# Designing a nanobody against a four-helix bundle protein

The target is a four helix bundle protein from a Candidatus Woesearchaeota archaeon.

Target sequence: MAQNYKQLRIWKRSFELALKVYKITAKFPKSEKYNLTAQIRRAATSISTNIAEGASRHTARDFIRFLHQSYGSLKEAENLLLLSKELKYLLVKDFQPLQKEIDEIARMIYRFIERIKG

Starting nanobody, numbered sequentially rather than by an antibody scheme: QVQLVESGGGLVQAGDSLRLACAASGITDDDYIMGWFRQAPGKEREYIARIHTVVGFTYYADSVKGRYTISRDNAKNTAYLQMNSLKPEDTANYYCAAALDDDDYLSDDEFKYWGQGTQVTVSS

Co-folded model of the target and the binder:
């Protein structure tokens, strides 16, 4: 019941973001494979992973702690994607939809936290 | 179309218990908040309880904490409000409400869907 994180919209959207990040970073220079590409992918997968782990917790307080960690990973991914755009690994036209999705997920996480505070 | 239907209201004596139900239909996403409100004559509507339909976390207003319990039947898409140790002050019209995410997810978050209400009257 509390373990069904796949039903949460914050998880669904964050998981799909990670898929998009894997797709877009596949085009990055091979020299970045173990640097920027790996860092972005780790940050992006951590967003949904923290939501899934937090949803297994028994209290809202514990879940909220994981949601804050998820938010931190979301901002890390945003920062590294912005860097990737400035380094010209990522076109503005490909970056802007990712930025928009990240902003929406950030608001969804905030709203979810407010809805479960007790 | 989202519909919320309350049932279980009635006239009871102080100290009695009563269980309200809120049956929801037309909701396509399991990720929402089901809440209970009440409004006594001449008073503002009071937010008294809620449950998150996926993770099951609850909230209770201080006025009912310890006496009321919200629960959910997963199979029936129905929320219940168990009201114990009722007092004349609990006399009110009780409404269930749902806070769903709509297509404009970025707008302010308020309960958008409401039932018609069920009257609870507690005599002394």
């Amino acid at each position: 019941m509390a373990q069904n994180y796949k039903q949460l919209r914050i998880w669904k959207r964050s998981f799909e973001l990670a898929l998009k990040v894997y797709k877009i970073t596949a085009k990055f220079p091979k020299s970045e494979k173990y640097n920027l590409t790996a860092q972005i992918r780790r940050a992006a997968t951590s967003i949904s992973t923290n939501i899934a782990e937090g949803a297994s917790r028994h209290t809202a307080r514990d879940f909220i702690r994981f949601l804050h960690q998820s938010y931190g990973s979301l901002k890390e991914a945003e920062n590294l994607l912005l860097l990737s755009k400035e380094l010209k690994y990522l076109l503005v036209k490909d970056f802007q939809p990712l930025q928009k999705e990240i902003d929406e997920i950030a608001r969804m996480i905030y709203r979810f936290i407010e809805r479960i505070k007790g | 179309q989202v519909q919320l239907v309350e049932s279980g209201g009635g006239l009871v004596q102080a100290g009695d218990s009563l269980r309200l139900a809120c049956a929801a239909s037309g909701i396509t996403d399991d990720d929402y908040i089901m809440g209970w409100f009440r409004q006594a004559p001449g008073k503002e509507r009071e937010y008294i309880a809620r449950i998150h339909t996926v993770v099951g976390f609850t909230y209770y207003a201080d006025s009912v904490k310890g006496r009321y319990t919200i629960s959910r039947d997963n199979a029936k898409n129905t929320a219940y409000l168990q009201m114990n140790s009722l007092k004349p002050e609990d006399t009110a019209n009780y409404y269930c409400a749902a806070a769903l995410d709509d297509d404009d997810y970025l707008s302010d978050d308020e309960f958008k869907y409401w039932g018609q209400g069920t009257q609870v009257t507690v005599s002394s």

Every structure and every statement about binding here comes from computation, not from experimental measurement.

## 1. What does Ile33→Phe/Leu100→Lys do to the starting design?

Predicted binding is reduced. In the starting design, Ile33 in CDR1 rests against target Arg115, which Leu100 in CDR3 only grazes. The mutant has no reliably modelled binding position. A lysine beside an arginine may bring repulsion, but either substitution could be responsible.

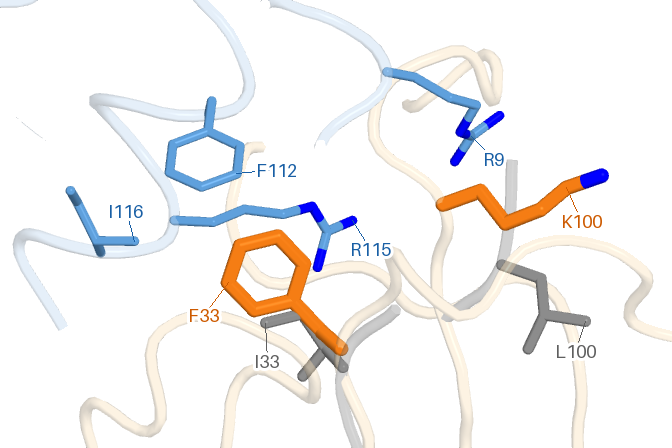
Ile33→Phe/Leu100→Lys with target Arg9, Phe112, Arg115 and Ile116, showing old side chains in gray, new ones in orange and target residues in blue. Throughout, dashed lines are the polar contacts of just the one model drawn; the text goes by what most predictions agree on, which may be fewer bonds.

## 2. How does Asp31→Tyr fare?

This mutant is predicted to bind far worse. Asp31 in CDR1 lies against target Leu8 and Arg9 and hydrogen-bonds to the Arg9 backbone. With tyrosine, the nanobody cannot be placed with confidence. The site probably suits a short acidic side chain better than a bulky, neutral ring.

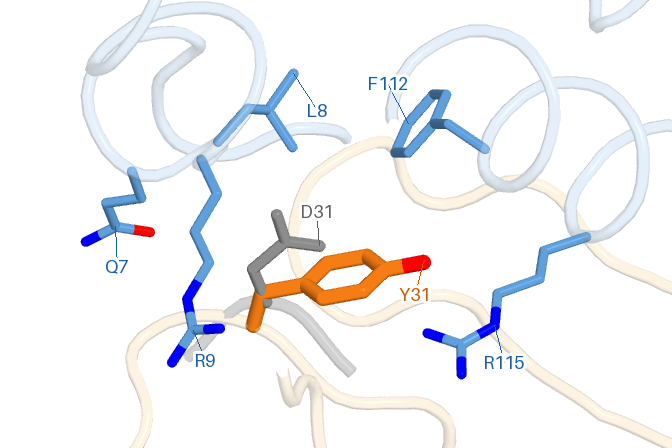
Asp31→Tyr with target Gln7, Leu8, Arg9, Phe112 and Arg115.

## 3. What follows from Phe57→Asn?

The substitution is predicted to be damaging. Phe57 in CDR2 spreads across target His58, Thr59, Ala60, Phe63 and Ile116, and the mutant's arrangement on the target is uncertain. A small polar amide is presumably a poor partner for this largely nonpolar patch.

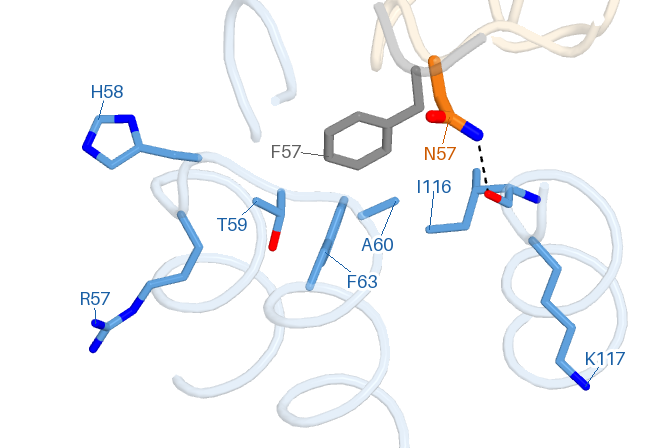
Phe57→Asn with target His58, Thr59, Ala60, Phe63 and Ile116.

## 4. What is the effect of Arg50→Lys/Val55→Tyr?

Predicted binding is greatly reduced. In CDR2, Arg50 hydrogen-bonds to the backbone of target Arg115 and Lys117, while Val55 nestles against target Leu8, Phe63 and Phe112. No dependable complex emerges for the mutant. Lysine may fail to reproduce arginine's bonding geometry, or tyrosine may crowd the hydrophobic site.

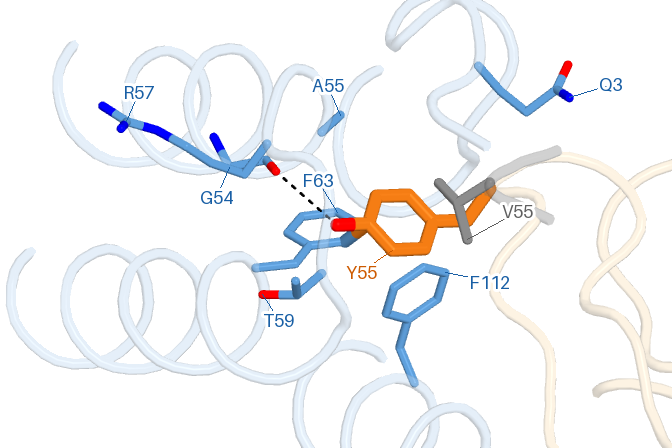
Val55→Tyr with target residues including Gln3, Thr59, Phe63 and Phe112.

## 5. Does Leu100→Phe/Leu106→Asn change anything?

Predicted binding is essentially unchanged, so the starting design remains the current lead. In CDR3, Phe100 makes a backbone hydrogen bond with target Arg115, which the leucine only brushed. Leu106 lay against target Glu104, whereas Asn106 finds no lasting partner. These changes may offset each other, or both may matter little.

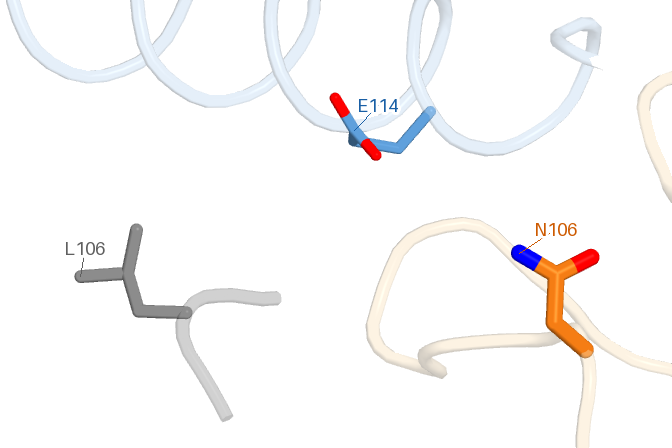
Leu106→Asn with target Glu114, the old binder overlaid on the new pose.

## 6. How does Asp31→Gly/Asp101→Ser perform?

It underperforms in silico. Asp31 sits against target Leu8 and Arg9, and Asp101 in CDR3 forms salt bridges with target Arg9, Arg111 and Arg115. The mutant has no well-defined position on the target. Removing negative charge opposite these arginines is a likely cause, although the share of each substitution is unknown.

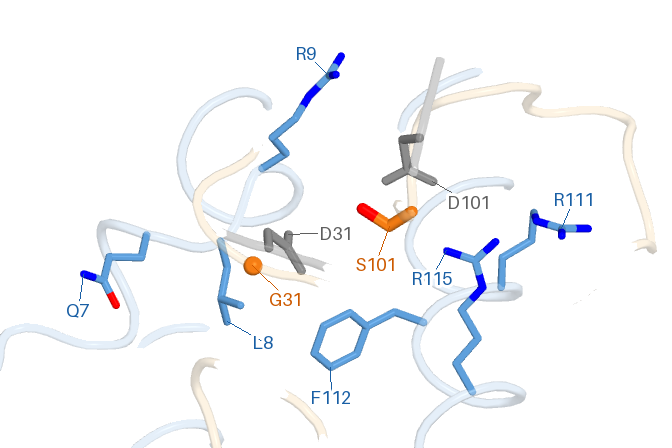
Asp31→Gly/Asp101→Ser with target Leu8, Arg9, Arg111 and Arg115.

## 7. What happens with Asp29→Ser/Ala99→Ile?

The pair is predicted to be tolerated, without displacing the current lead. Asp29 in CDR1 leans on target Arg9 and forms a salt bridge with it, while serine hardly reaches it. CDR3 position 99 only skims target Arg115 as either alanine or isoleucine. The Asp29 salt bridge therefore seems dispensable.

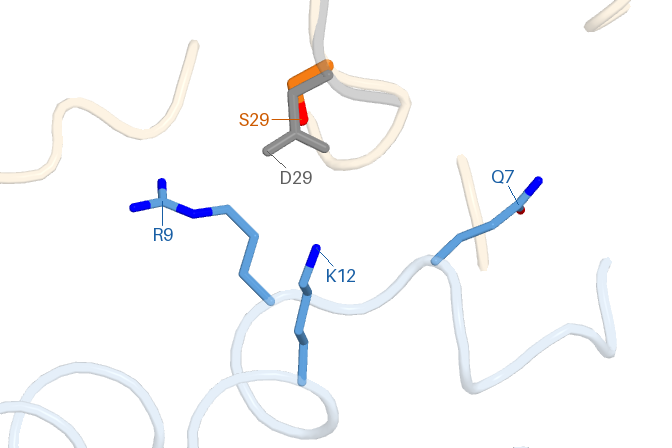
Asp29→Ser with target Gln7, Arg9 and Lys12.

## 8. What does Leu100→Glu do?

The mutant is predicted to bind worse. Leu100 has only marginal contact with target Arg115, and although glutamate could in principle pair with that arginine, the modelled complex becomes unreliable. Both mutants with a charge here lose ground while the one with phenylalanine holds level, suggesting a preference for nonpolar side chains.

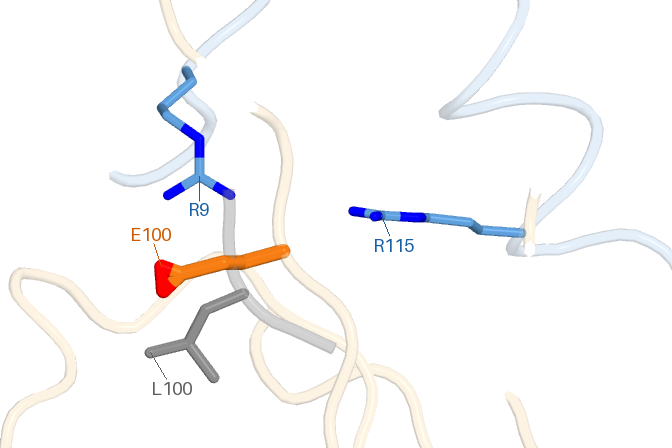
Leu100→Glu with target Arg9 and Arg115.

## 9. How does Asp29→Tyr/Ile33→Trp compare?

Predicted binding is improved, and this mutant becomes the current lead. Tyr29 gives up the salt bridge but still lies against target Arg9. Trp33 keeps the contact with target Arg115 and extends to Ile116. Aromatic rings can pack well along arginine side chains, though neither substitution can be credited alone.

Elsewhere, binder Asp31 gains a salt bridge and a backbone hydrogen bond with target Arg9, and binder Tyr59 meets target Gly118. Binder Arg50, Phe57 and Asp101 lose their links to target Lys117, His58 and Arg9, respectively.

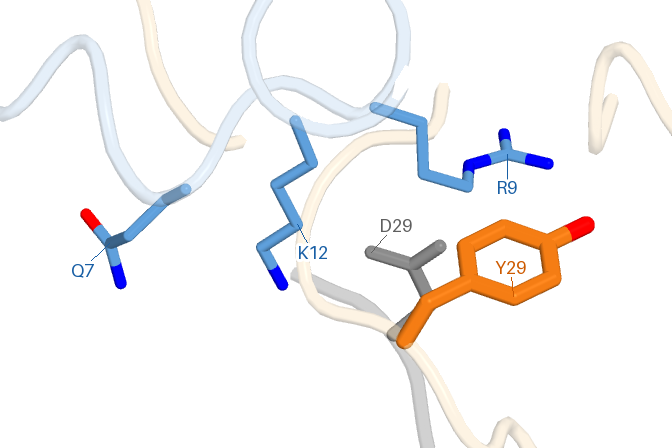
Asp29→Tyr with target Gln7, Arg9 and Lys12.

## 10. What is the effect of Asp104→Glu?

It outperforms the current lead in silico and is carried forward. Asp104 in CDR3 has no persistent target contact. The glutamate forms a salt bridge with target Lys100 and a backbone hydrogen bond with target Arg107. Its extra methylene probably supplies the reach, and the gain appears to outweigh any repulsion from the target's own Glu104 nearby.

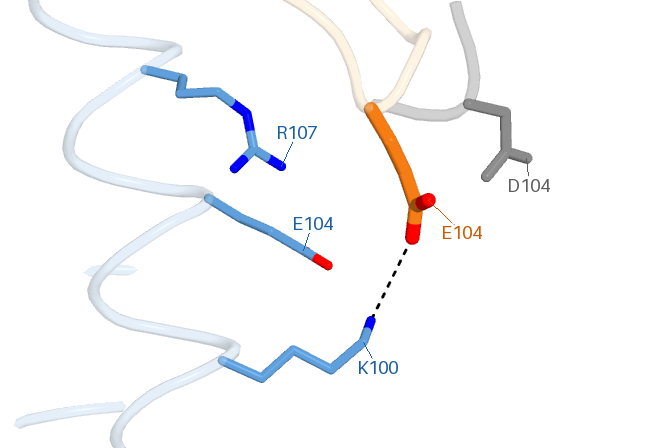
Binder Asp104→Glu with target Lys100, Glu104 and Arg107, the old binder overlaid on the new pose.

## 11. Does Asp102→Ile make a difference?

Predicted binding stays about the same, and Asp102 is retained. Both side chains make only glancing contact with target Arg9. This CDR3 position seems too peripheral for the swap from acidic to hydrophobic to matter.

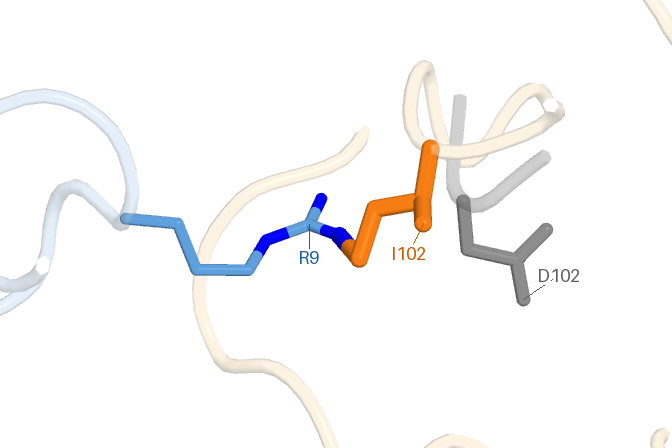
Asp102→Ile with target Arg9.

## 12. What comes of Phe57→Val/Tyr105→Val?

These substitutions are predicted to be tolerated, and the current lead stands. Val57 keeps target Ile116 but lets go of Thr59, Ala60 and Phe63. In CDR3, Val105 lacks the backbone hydrogen bond that Tyr105 makes with target Arg111. Binder Glu104 also loses its bonds to target Lys100 and Arg107.

New contacts may compensate: binder Arg50 settles against target Arg115, and binder Val54 makes a backbone hydrogen bond with target Asn4. Given the asparagine result, hydrophobic character may matter more than ring size at position 57.

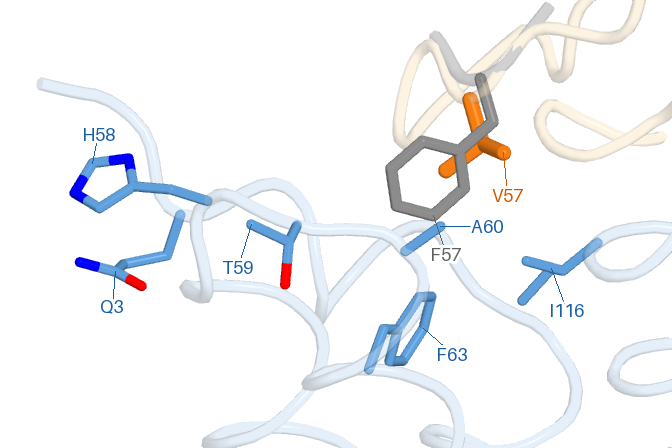
Phe57→Val with target Thr59, Ala60, Phe63 and Ile116.

## 13. How does Trp33→Leu fare?

Predicted binding is reduced. Leucine still meets target Arg115 but no longer reaches Ile116. Binder Tyr59, Leu100 and Glu104 lose contacts with target Gly118, Arg9 and Lys100, respectively. New hydrogen bonds, from binder Arg50 to target Lys117 and from binder Ala99 and Leu100 to target Arg115, apparently do not make up for this. The cost may lie in the wider rearrangement rather than in side-chain size alone.

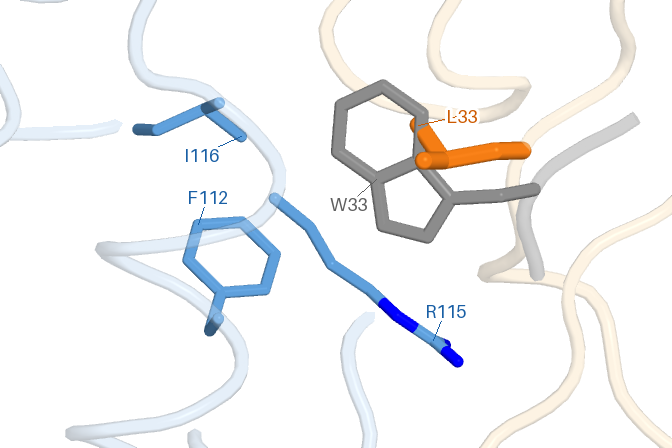
Trp33→Leu with target Phe112, Arg115 and Ile116.

## 14. What does Tyr105→Phe/Ser107→Thr do?

The mutant is predicted to bind better and becomes the current lead. Position 105 loses its backbone hydrogen bond with target Arg111 and now just brushes target Arg107. Binder position 107 grazes target Arg111 as either serine or threonine.

The visible gains are next door, where binder Leu106 rests on target Met108 and binder Asp108 makes a backbone hydrogen bond with target Arg111. The pair may help by reseating CDR3.

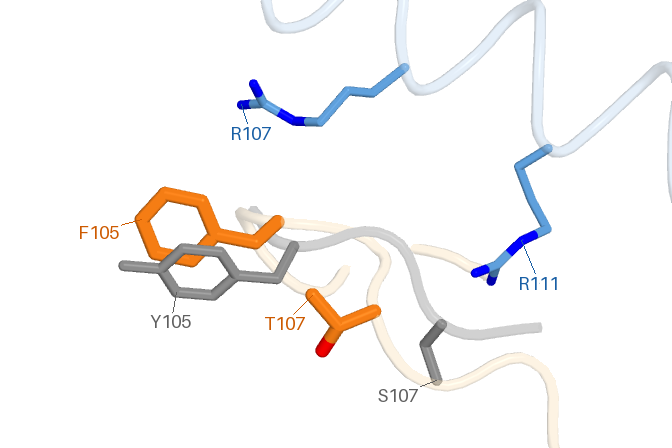
Tyr105→Phe/Ser107→Thr with target Arg107 and Arg111.

## 15. What happens with Phe105→Tyr?

Restoring the tyrosine is predicted to be damaging. The light touch on target Arg107 disappears, although binder Asp101 gains packing against target Arg115. Because Thr107 stays in place, this mutant isolates a preference for phenylalanine over tyrosine at 105. The contacts do not show why the hydroxyl is unfavorable.

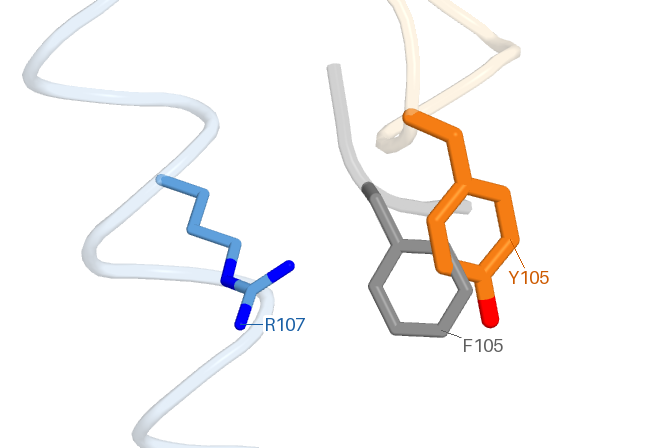
Phe105→Tyr with target Arg107.

## 16. How does Tyr29→Trp/Asp109→Asn perform?

It underperforms in silico by a wide margin. Trp29 lies against target Arg9 as tyrosine does. Asp109 in CDR3 makes a backbone hydrogen bond with target Arg115, which Asn109 scarcely contacts. Binder Val54 also loses target Asn4, and binder Tyr59 loses its packing and hydrogen bond with target Ile116. Neutralizing an acid near Arg115 is a plausible cause, but the larger ring at 29 could contribute.

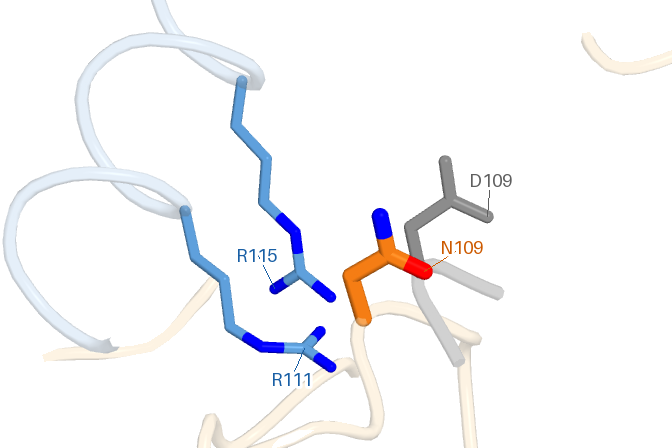
Asp109→Asn with target Arg111 and Arg115.

## 17. What follows from Trp33→Ile?

Predicted binding is roughly unchanged, and Trp33 stays in the current lead. Isoleucine keeps target Arg115 but not Ile116. Binder Tyr59 also releases target Ile116, and binder Val54 leaves target Asn4. In exchange, binder Arg50 hydrogen-bonds to the backbone of target Lys117, while binder Val55 and Phe57 reach target Gln3 and His58, respectively.

Tryptophan thus appears nonessential in this background. The contacts do not settle why isoleucine is tolerated when leucine, in an earlier design, is not.

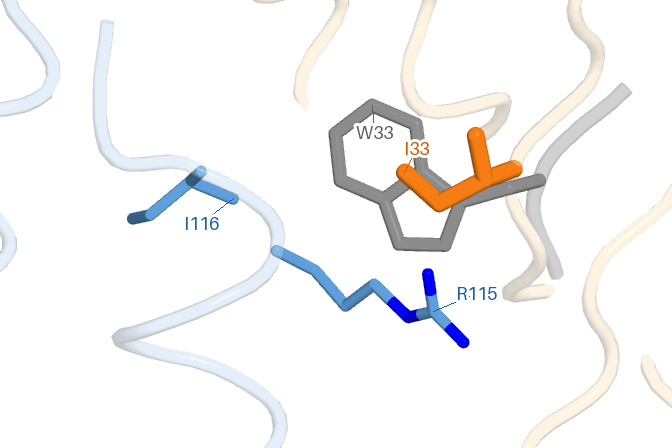
Trp33→Ile with target Arg115 and Ile116.

## 18. What is the effect of Glu110→Met?

The substitution is predicted to be advantageous and is kept. Glu110 in CDR3 only skirts target Arg115, whereas methionine packs against it, probably because a flexible nonpolar chain fits along the arginine's hydrocarbon portion. Binder Asp103 gains a salt bridge with target Arg111. Binder Leu106 loses its packing with target Met108, and both Leu106 and binder Asp108 lose backbone hydrogen bonds with target Arg111.

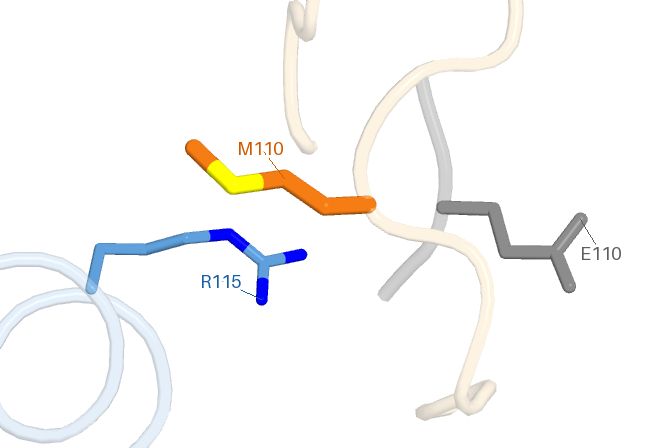
Glu110→Met with target Arg115.

## The final design

The best design overall carries Asp29→Tyr/Ile33→Trp/Asp104→Glu/Tyr105→Phe/Ser107→Thr/Glu110→Met. It is predicted to bind far better than the starting nanobody, with a confidently modelled interface.

Final sequence: QVQLVESGGGLVQAGDSLRLACAASGITYDDYWMGWFRQAPGKEREYIARIHTVVGFTYYADSVKGRYTISRDNAKNTAYLQMNSLKPEDTANYYCAAALDDDEFLTDDMFKYWGQGTQVTVSS

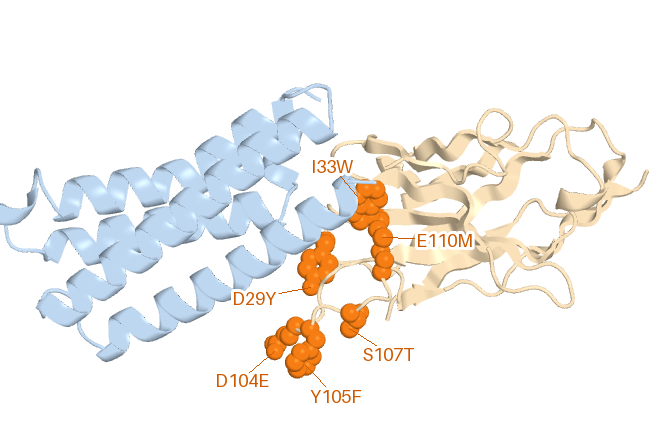
The whole final complex, with the target in pale blue, the binder in pale orange and side chains that differ from the start as orange spheres.

## What this target wants from a binder

The predictions favor well-placed acids opposite the target's arginines. In the final model, binder Asp31 pairs with target Arg9, binder Asp101 with target Arg111 and Arg115, and binder Asp103 with target Arg111. Binder Asp30 adds a salt bridge to target Lys12. Glutamate is preferred to aspartate at binder position 104, although its salt bridge is absent from the final model.

Packing against the arginines is also favored: binder Tyr29 lies on target Arg9, and binder Trp33 and Met110 on target Arg115. Isoleucine can serve at 33, and phenylalanine is preferred to tyrosine at 105.

CDR2 covers the nonpolar surface formed by target Leu8, Phe63, Phe112 and Ile116, using His52, Val54, Val55 and Phe57. The predictions support keeping 55 compact and 57 hydrophobic. Binder Arg50 and Tyr59 supply hydrogen bonds to the backbone of target Arg115 and Ile116, respectively.

The predictions argue against tyrosine at binder position 31, leucine at 33, asparagine at 57 and glutamate at 100. Ile33→Phe/Leu100→Lys, Arg50→Lys/Val55→Tyr, Asp31→Gly/Asp101→Ser and Tyr29→Trp/Asp109→Asn are disfavored as pairs, with individual contributions unresolved. Against this basic surface, where an acid sits appears to matter more than how many the binder carries.